Side-chain swaps in a minibinder against a halobacterial Nudix protein

The surface this binder covers belongs to a Nudix hydrolase domain-containing protein from Halobacteria. It spans strands, loops and parts of helices, mixing hydrophobic side chains with histidines and charged groups. Everything said here about binding, structures and outcomes alike, comes from computed predictions rather than measurement.

Target sequence, possibly one domain of the protein: MTEKSQDATTDTRTDSLTNLETLTDPARFRNHDGVRYEERTETHADADHYRAHSRGMAVVGVTAADSSVLVATHLEEPVALLPNARLEDGEGWLAAAERAVETLTDEPIDVGPPVLIRDLEHRLEGDDTAHTTSHTVIFEAAPEADGATAANLTARTTCNWDADWVHSFPDGCTATPERAAADIRLFLE

Starting binder, 63 residues: MTVEELKDLLYSSQGLFVAYGILAFQKRENKLDKEIIDGDIYDEAEKYIDENPEETIEYLEKR

The predicted pose of the binder on its target:
């Protein structure tokens, strides 16, 4: 009899975070309830394409208690993006997500579980097998402070992008690519 | 800035922000064909840099 004394009381949220924090292969979530899993194939002319140099990226939907969402808009072009970061060498997806959020706000943010994973297979032209794979992981998140609202939260400008807490898709951001817009709309009601 | 420095920015952890800025600039200039929803945004941005290096650098440096 080798059961853990607390198996019946284990918090499923804790189990999900533990698995994600140690996760080096997001494909383990392929059949996980509560996580959407999408498979995509991209074809490249050259094996030395940008995606060959990274295991993937993290994207974060940070939603405040008033349903506002942290969104970056470009200072000159009508484009919007969620917080995001490419994985660095040796980095896990959760660490990249935390860094992505820290780029756009000083507010303490609790990064939660993934809600969507994109499994990207990268192939060379004329070759029907993948030469590499990468994953984009989209996390949900929230400010640590209970009851935080757009009026009480801050965000910052970085590079050519300004972040803010918004209640609707930025009206002027009509050049936002569909994938980026769809990601933002996952978190806007 | 040089083309190599611009590509270093594109390859950095902030690279998606760089790529979408270049994409939005391409759309404003009517140089981007159809939607790239299913395309690789980084490959498109790098292609634009390779084809229009001075224009891209000028855009990023003056704004």
């Amino acid at each position: 009899m080798t059961e853990k004394s607390q198996d019946a009381t284990t918090d499923t949220r804790t189990d999900s975070l533990t698995n994600l924090e140690t996760l080096t292969d997001p494909a383990r979530f392929r059949n996980h309830d509560g996580v959407r899993y999408e498979e995509r194939t991209e074809t490249h002319a050259d094996a030395d394409h940008y995606r060959a140099h990274s295991r993937g990226m993290a994207v974060v939907g940070v939603t405040a208690a008033d349903s506002s969402v942290l969104v970056a808009t470009h200072l000159e072009e009508p484009v919007a993006l969620l917080p995001n970061a490419r994985l660095e060498d040796g980095e896990g997806w959760l660490a990249a997500a935390e860094r992505a959020v820290e780029t756009l706000t000083d507010e303490p943010i609790d990064v939660g579980p993934p809600v969507l994973i994109r499994d990207l297979e990268h192939r060379l032209e004329g070759d029907d097998t993948a030469h590499t794979t990468s994953h984009t992981v989209i996390f949900e998140a929230a400010p640590e402070a209970d009851g935080a609202t757009a009026a009480n939260l801050t965000a910052r400008t970085t590079c050519n992008w300004d972040a803010d807490w918004v209640h609707s898709f930025p009206d002027g951001c009509t050049a936002t690519p569909e994938r980026a817009a769809a990601d933002i709309r996952l978190f806007l009601e | 800035m040089t083309v190599e420095e611009l590509k270093d920015l594109l390859y950095s952890s902030q690279g998606l922000f760089v790529a979408y800025g270049i994409l939005a600039f391409q759309k404003r200039e009517n140089k981007l064909d159809k939607e790239i929803i299913d395309g690789d945004i980084y490959d498109e941005a790098e292609k634009y840099i390779d084809e229009n290096p001075e224009e891209t650098i000028e855009y990023l440096e003056k704004r």

Each candidate is made from the best design so far and compared with it. Swapped residues always belong to the binder, and the residues they touch belong to the target.

1. Q: L10, in the binder's first helix, only grazes the target's Y50. What does L10→M do? A: The candidate underperforms in silico, and L10 stays. No reliable binding pose emerges, which so faint an original contact does not explain.

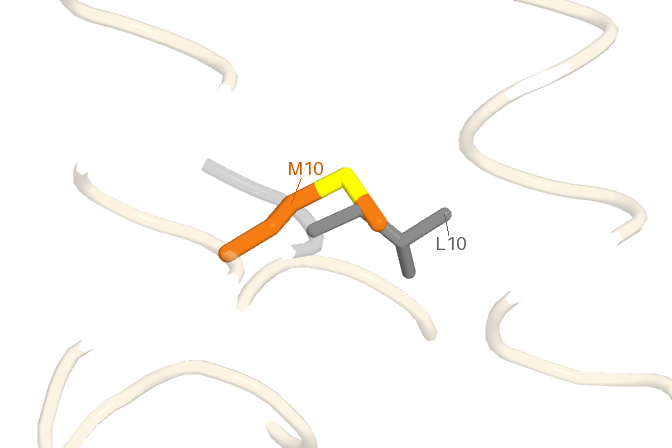
The L10→M site, with no target residue near enough to draw; close-ups show the old side chain in gray, the new one in orange and target residues in blue. Each close-up shows one of several predicted models, with close polar atoms joined by dashes; a bond that most other predictions lack is treated as absent in the text.

2. Q: The binder's loop residue D40 lies against the target's H44, forms a salt bridge with R51 and sits near the like-charged E42. How does D40→L fare? A: It outperforms the starting design in silico and is kept. Leucine still rests on H44, and binder S13 gains a hydrogen bond to the backbone of target R86. Relief from repulsion with E42 probably outweighs the lost salt bridge.

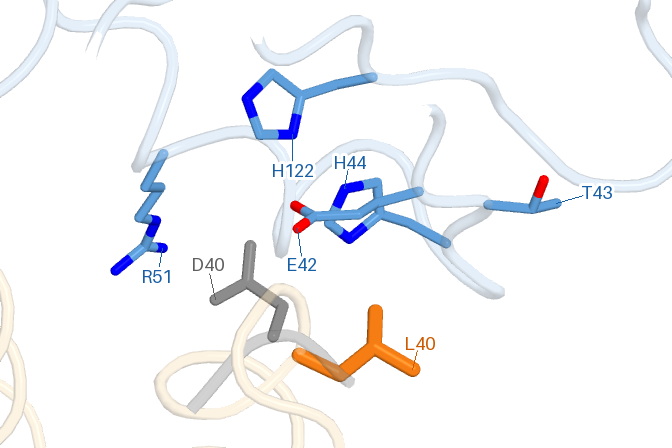
D40→L beside target E42, H44 and R51.

3. Q: F17, in the binder's second helix, nestles against target L81, N84 and W161. What follows from F17→Y? A: Tyrosine outperforms phenylalanine in silico and is carried forward. The ring keeps all three partners, and the residue hydrogen-bonds to N84's side chain and backbone, as well as to W161 through its own backbone. Binder I36 also meets target P177. The added hydroxyl likely satisfies polar groups beside an otherwise hydrophobic site.

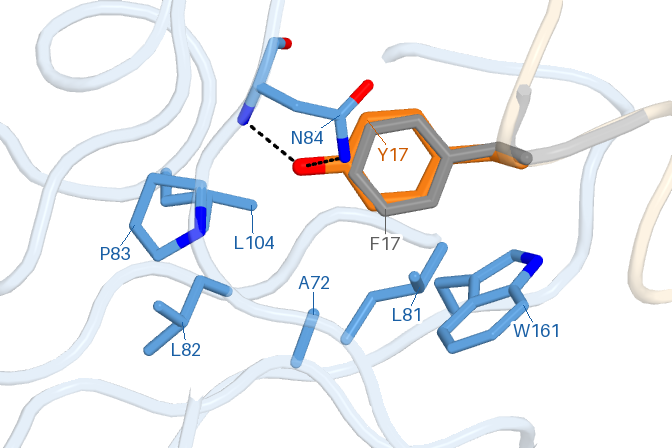
F17→Y among target L81, N84 and W161.

4. Q: D43, in the binder's third helix, hydrogen-bonds to target H44 and touches both H44 and H49. What about D43→T? A: This swap underperforms in silico and is dropped. Threonine retains only H49. Binder Y42 picks up target R86, but binder L40 leaves H44 and I36 leaves P177. Aspartate's carboxylate seems to help hold this region against H44.

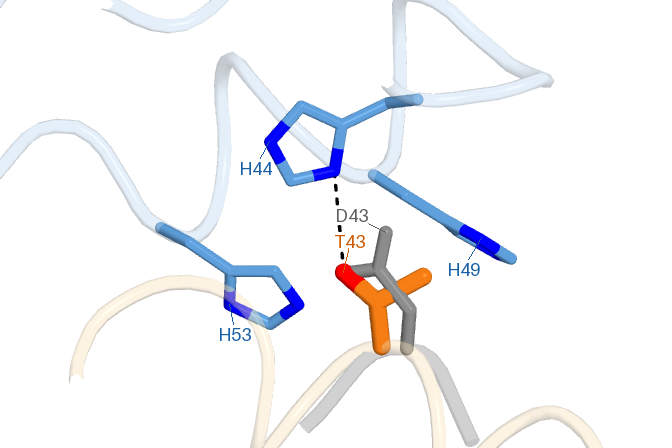
D43→T near target H44, H49 and H53.

5. Q: Y20, in the binder's second helix, contacts target L81, W161, P177 and A180. How does Y20→L compare? A: It underperforms in silico by a wide margin, so tyrosine remains. The complex cannot be modelled with confidence. In this version of the binder, the smaller side chain may leave too little packing to secure the helix.

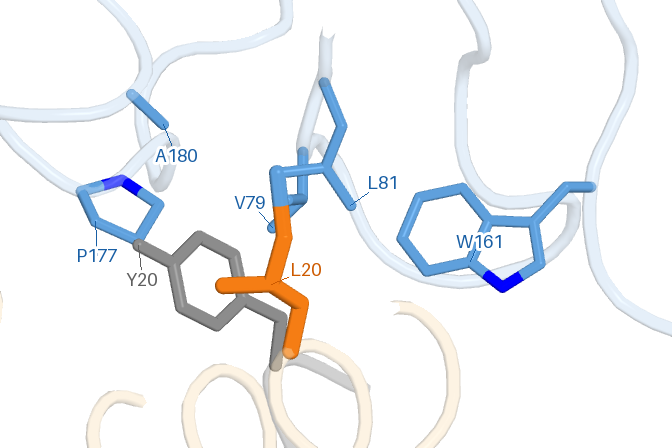
Y20→L facing target L81, W161, P177 and A180.

6. Q: Y42, in the binder's third helix, leans on target A52. What comes of Y42→Q? A: In silico, the candidate underperforms and is set aside. Glutamine touches target R86 instead, while binder L16 loses target L81 and binder I36 loses P177. The aromatic ring may help seat the binder well beyond its own contact.

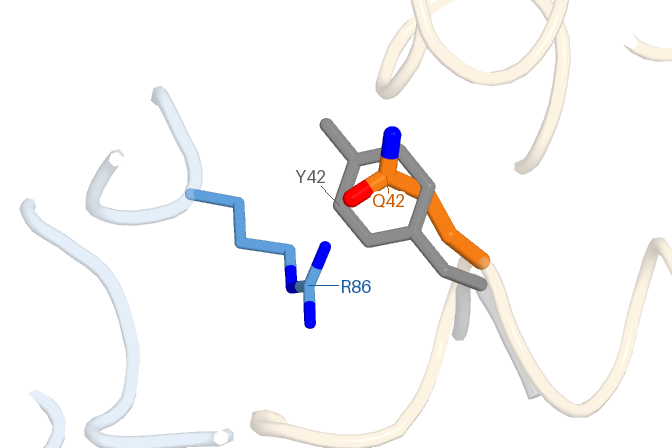
Y42→Q near target R86, with the old binder laid onto the new pose.

7. Q: In a binder loop, S13 hydrogen-bonds to target R99 and pairs backbone to backbone with R86, while Q14 touches T157. What happens with S13→A and Q14→L together? A: The pair heavily underperforms in silico, and neither swap is kept. No trustworthy pose is found. Losing the serine hydroxyl could matter, but this candidate cannot separate the two effects.

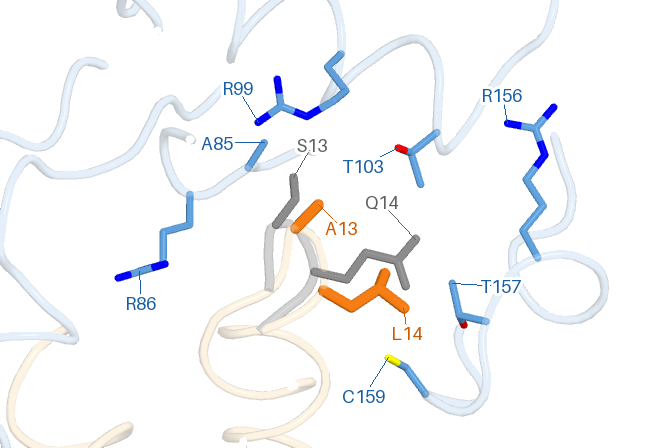
S13→A and Q14→L near target R86, R99, T103 and T157, with the variant laid onto the earlier design's pose.

8. Q: Binder Y17 sits against target L81, N84 and W161, hydrogen-bonding to the last two. How does Y17→H do? A: Histidine underperforms severely in silico and is discarded. The prediction settles on no dependable pose. A smaller, more polar ring probably neither fills the site nor reaches N84 as tyrosine does.

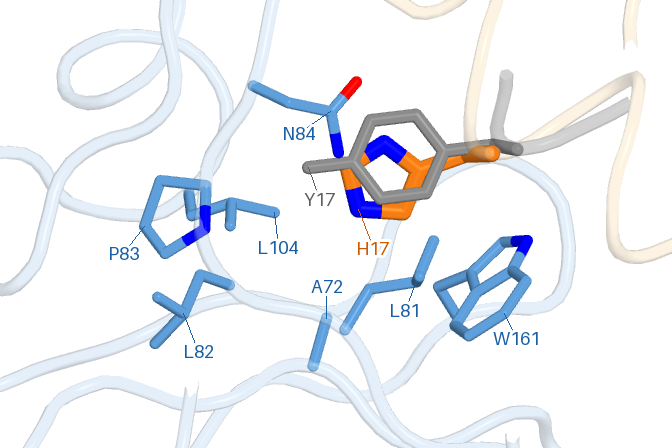
Y17→H among target L81, N84 and W161.

9. Q: Y11, in the binder's first helix, touches target A52 and hydrogen-bonds to R86 through its backbone. What is the effect of Y11→G? A: The glycine candidate underperforms in silico, so Y11 stays. The backbone bond survives, but the A52 contact goes. Binder Y42 gains target Y50, while binder L40 loses H44 and R63 loses N160. Lost packing and a more flexible helix are both plausible causes.

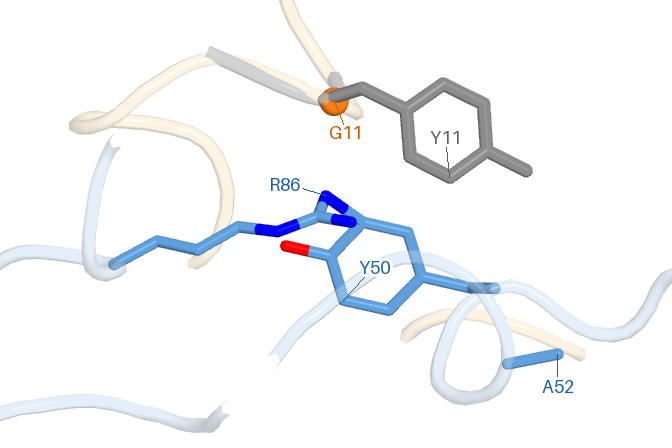
Y11→G near target Y50, A52 and R86.

10. Q: Binder S13 hydrogen-bonds to target R86 and R99. What does S13→W bring on its own? A: It strongly underperforms in silico, and serine is retained. No credible pose results. Tryptophan lacks the hydroxyl and is probably too bulky for a loop that approaches the target's backbone so closely.

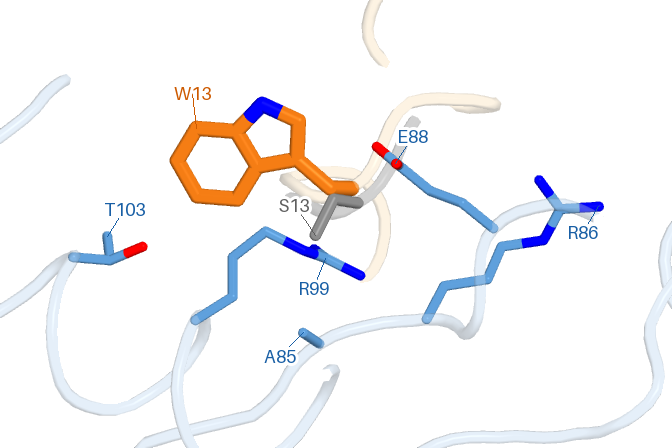
S13→W near target R86, E88 and R99.

11. Q: G39, in a binder loop, just brushes target E42, H44 and H53. How does G39→K turn out? A: Lysine falls far behind, underperforming in silico, and is not adopted. The binder's placement becomes uncertain. The faint contacts explain little, though the loop may need glycine's small size or backbone freedom.

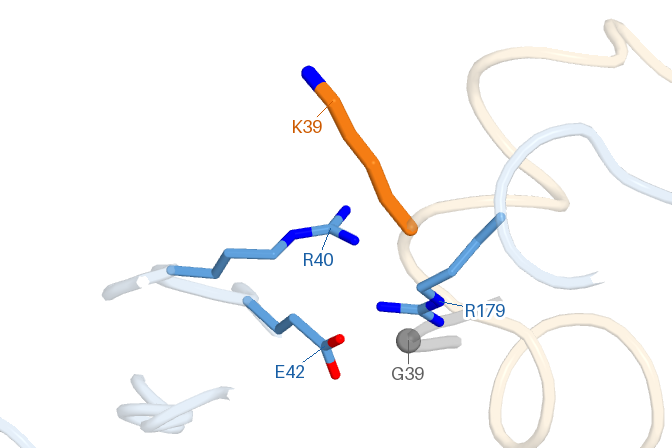
G39→K near target R40, E42 and R179.

12. Q: L16, in the binder's second helix, contacts target M57, L81 and N84, while loop residue N30 has no consistent partner. What do L16→R and N30→G do together? A: The combination outperforms the best design so far in silico, and both swaps are kept. Arginine holds the same three partners, plausibly through its long aliphatic stem, and G30 has no lasting contact. Binder Y11 gains a hydrogen bond to target H49. The contacts do not reveal which swap helps.

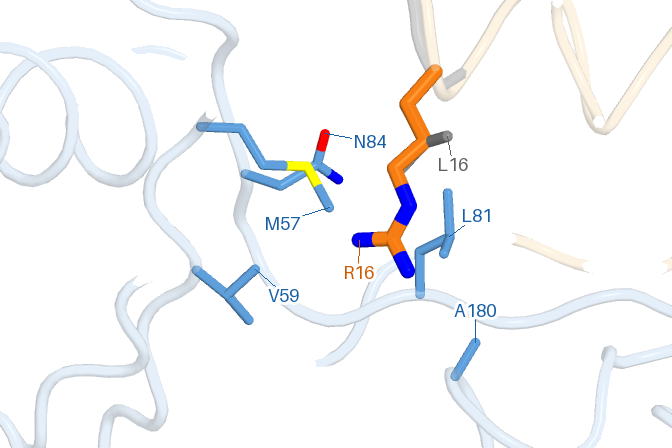
L16→R beside target M57, L81 and N84.

13. Q: Binder S13 makes hydrogen bonds to the backbone of target R86 and to R99. What results from S13→D? A: Aspartate underperforms greatly in silico and is rejected. The pose shifts, those bonds vanish, and D13 lies near the target's acidic E88. Binder R16 and Y17 find new contacts, but R16 leaves target L81 and Y17 loses a hydrogen bond to N84. Charge repulsion likely compounds the loss of serine's hydroxyl.

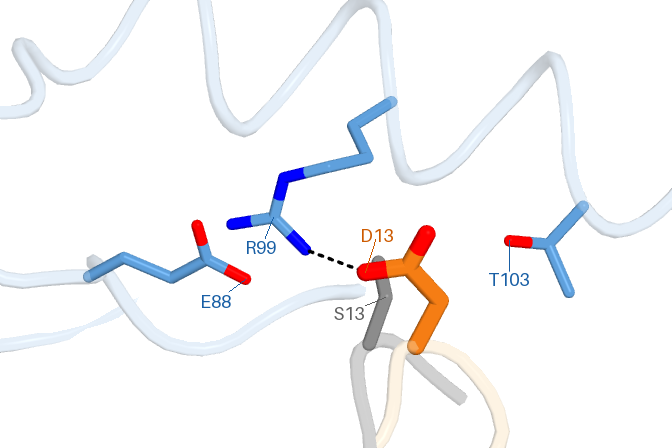
S13→D near target E88, R99 and T103, with the old binder laid onto the new pose.

14. Q: Binder Y11 engages target H49, A52 and R86, while binder Y17 engages L81, N84 and W161. How do Y11→W and Y17→E fare together? A: They underperform badly in silico, and both tyrosines stay. No convincing pose appears. A carboxylate seems ill suited to lie against L81 and W161, but the tryptophan's share of the effect is unknown.

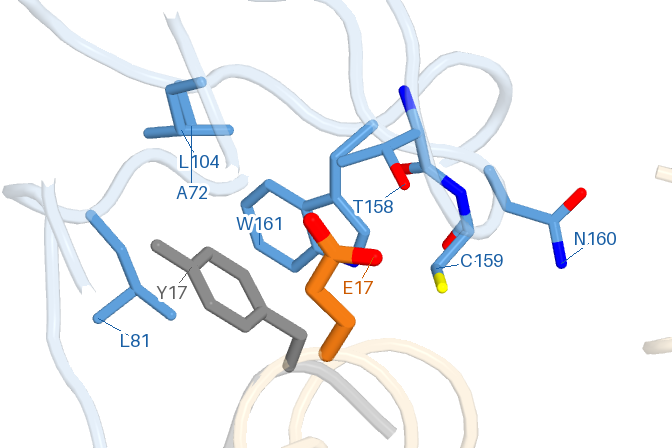
Y17→E near target L81, L104 and W161, with the variant laid onto the earlier design's pose.

15. Q: Binder Y17 both packs and hydrogen-bonds around target L81, N84 and W161. What about Y17→Q? A: The candidate underperforms in silico by a long way and is dropped. Its pose cannot be predicted reliably. Glutamine can form hydrogen bonds, so this result, like histidine's, suggests the site also needs a broad, largely hydrophobic ring.

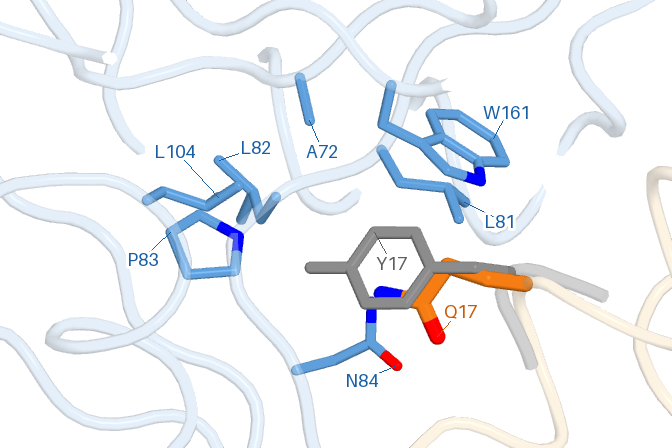
Y17→Q among target L81, N84 and W161.

16. Q: Y59, in the binder's fourth helix, rests on target E77 and hydrogen-bonds to it. What does Y59→W change? A: It roughly ties with the best design so far in silico, and Y59 stays. Tryptophan keeps both interactions and adds target H74. Binder Y11, Y20 and L23 gain contacts, but Y11's bond to target H49 and I36's contact with P177 disappear. Either hydrogen-bonding aromatic appears to suit E77.

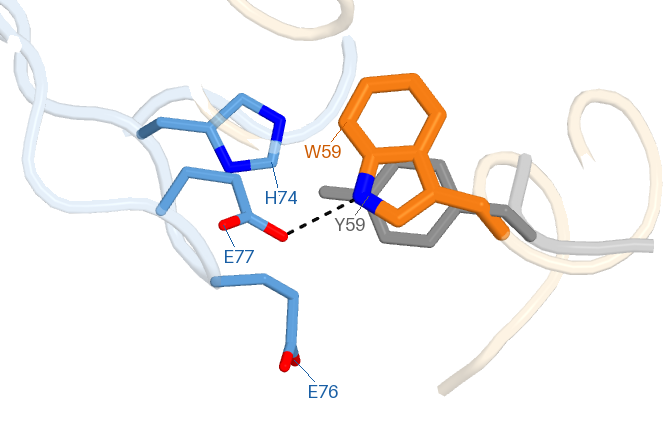
Y59→W beside target H74, E76 and E77.

17. Q: Binder Y20 contacts target L81, W161, P177 and A180. How does Y20→L fare in a binder carrying R16 and G30? A: Here it outperforms in silico and is kept. Leucine holds L81, W161 and P177, exchanging A180 for V79. Binder D38 gains target P177, while binder Y11 loses its bond to H49. Leucine suits this hydrophobic patch chemically, yet the same swap fared very poorly in candidate 5. The difference presumably lies in R16, one helical turn away, or G30, though the contacts do not show how.

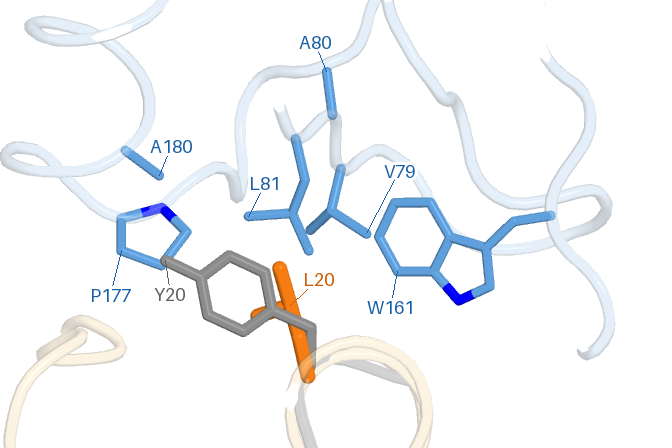
Y20→L facing target V79, L81, W161 and P177.

The best design overall carries D40→L, F17→Y, L16→R, N30→G and Y20→L. It far outperforms the starting design in silico, and its interface is predicted with confidence.

Final binder: MTVEELKDLLYSSQGRYVALGILAFQKREGKLDKEIIDGLIYDEAEKYIDENPEETIEYLEKR

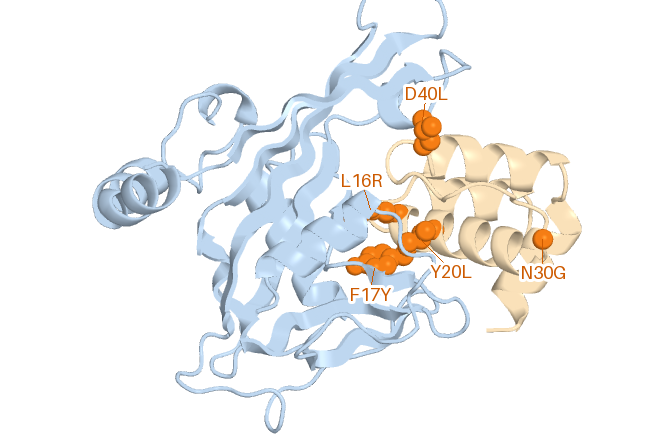
The whole final complex, with the target in pale blue, the binder in pale orange and side chains that differ from the start as orange spheres.

The predictions favor an interface centered on the binder's second helix and the loop before it. Position 17 wants a large aromatic ring against target L81 and W161, preferably tyrosine, which also bonds to N84. Position 13 wants serine's small, neutral hydroxyl by target R86 and R99. Position 16 accepts leucine or arginine over target M57 and L81. Position 20 needs a hydrophobic side chain, with leucine favored only in the binder carrying R16 and G30.

Around this core, the predictions favor tyrosines at binder positions 11 and 42, aspartate at 43 for target H44, leucine at 10 and 40, glycine at 39, and tyrosine or tryptophan at 59 for target E77. They disfavor acidic side chains near target E42 or E88, bulk at binder position 13, and smaller polar residues at 17. A swap's predicted effect can also reverse once other positions change.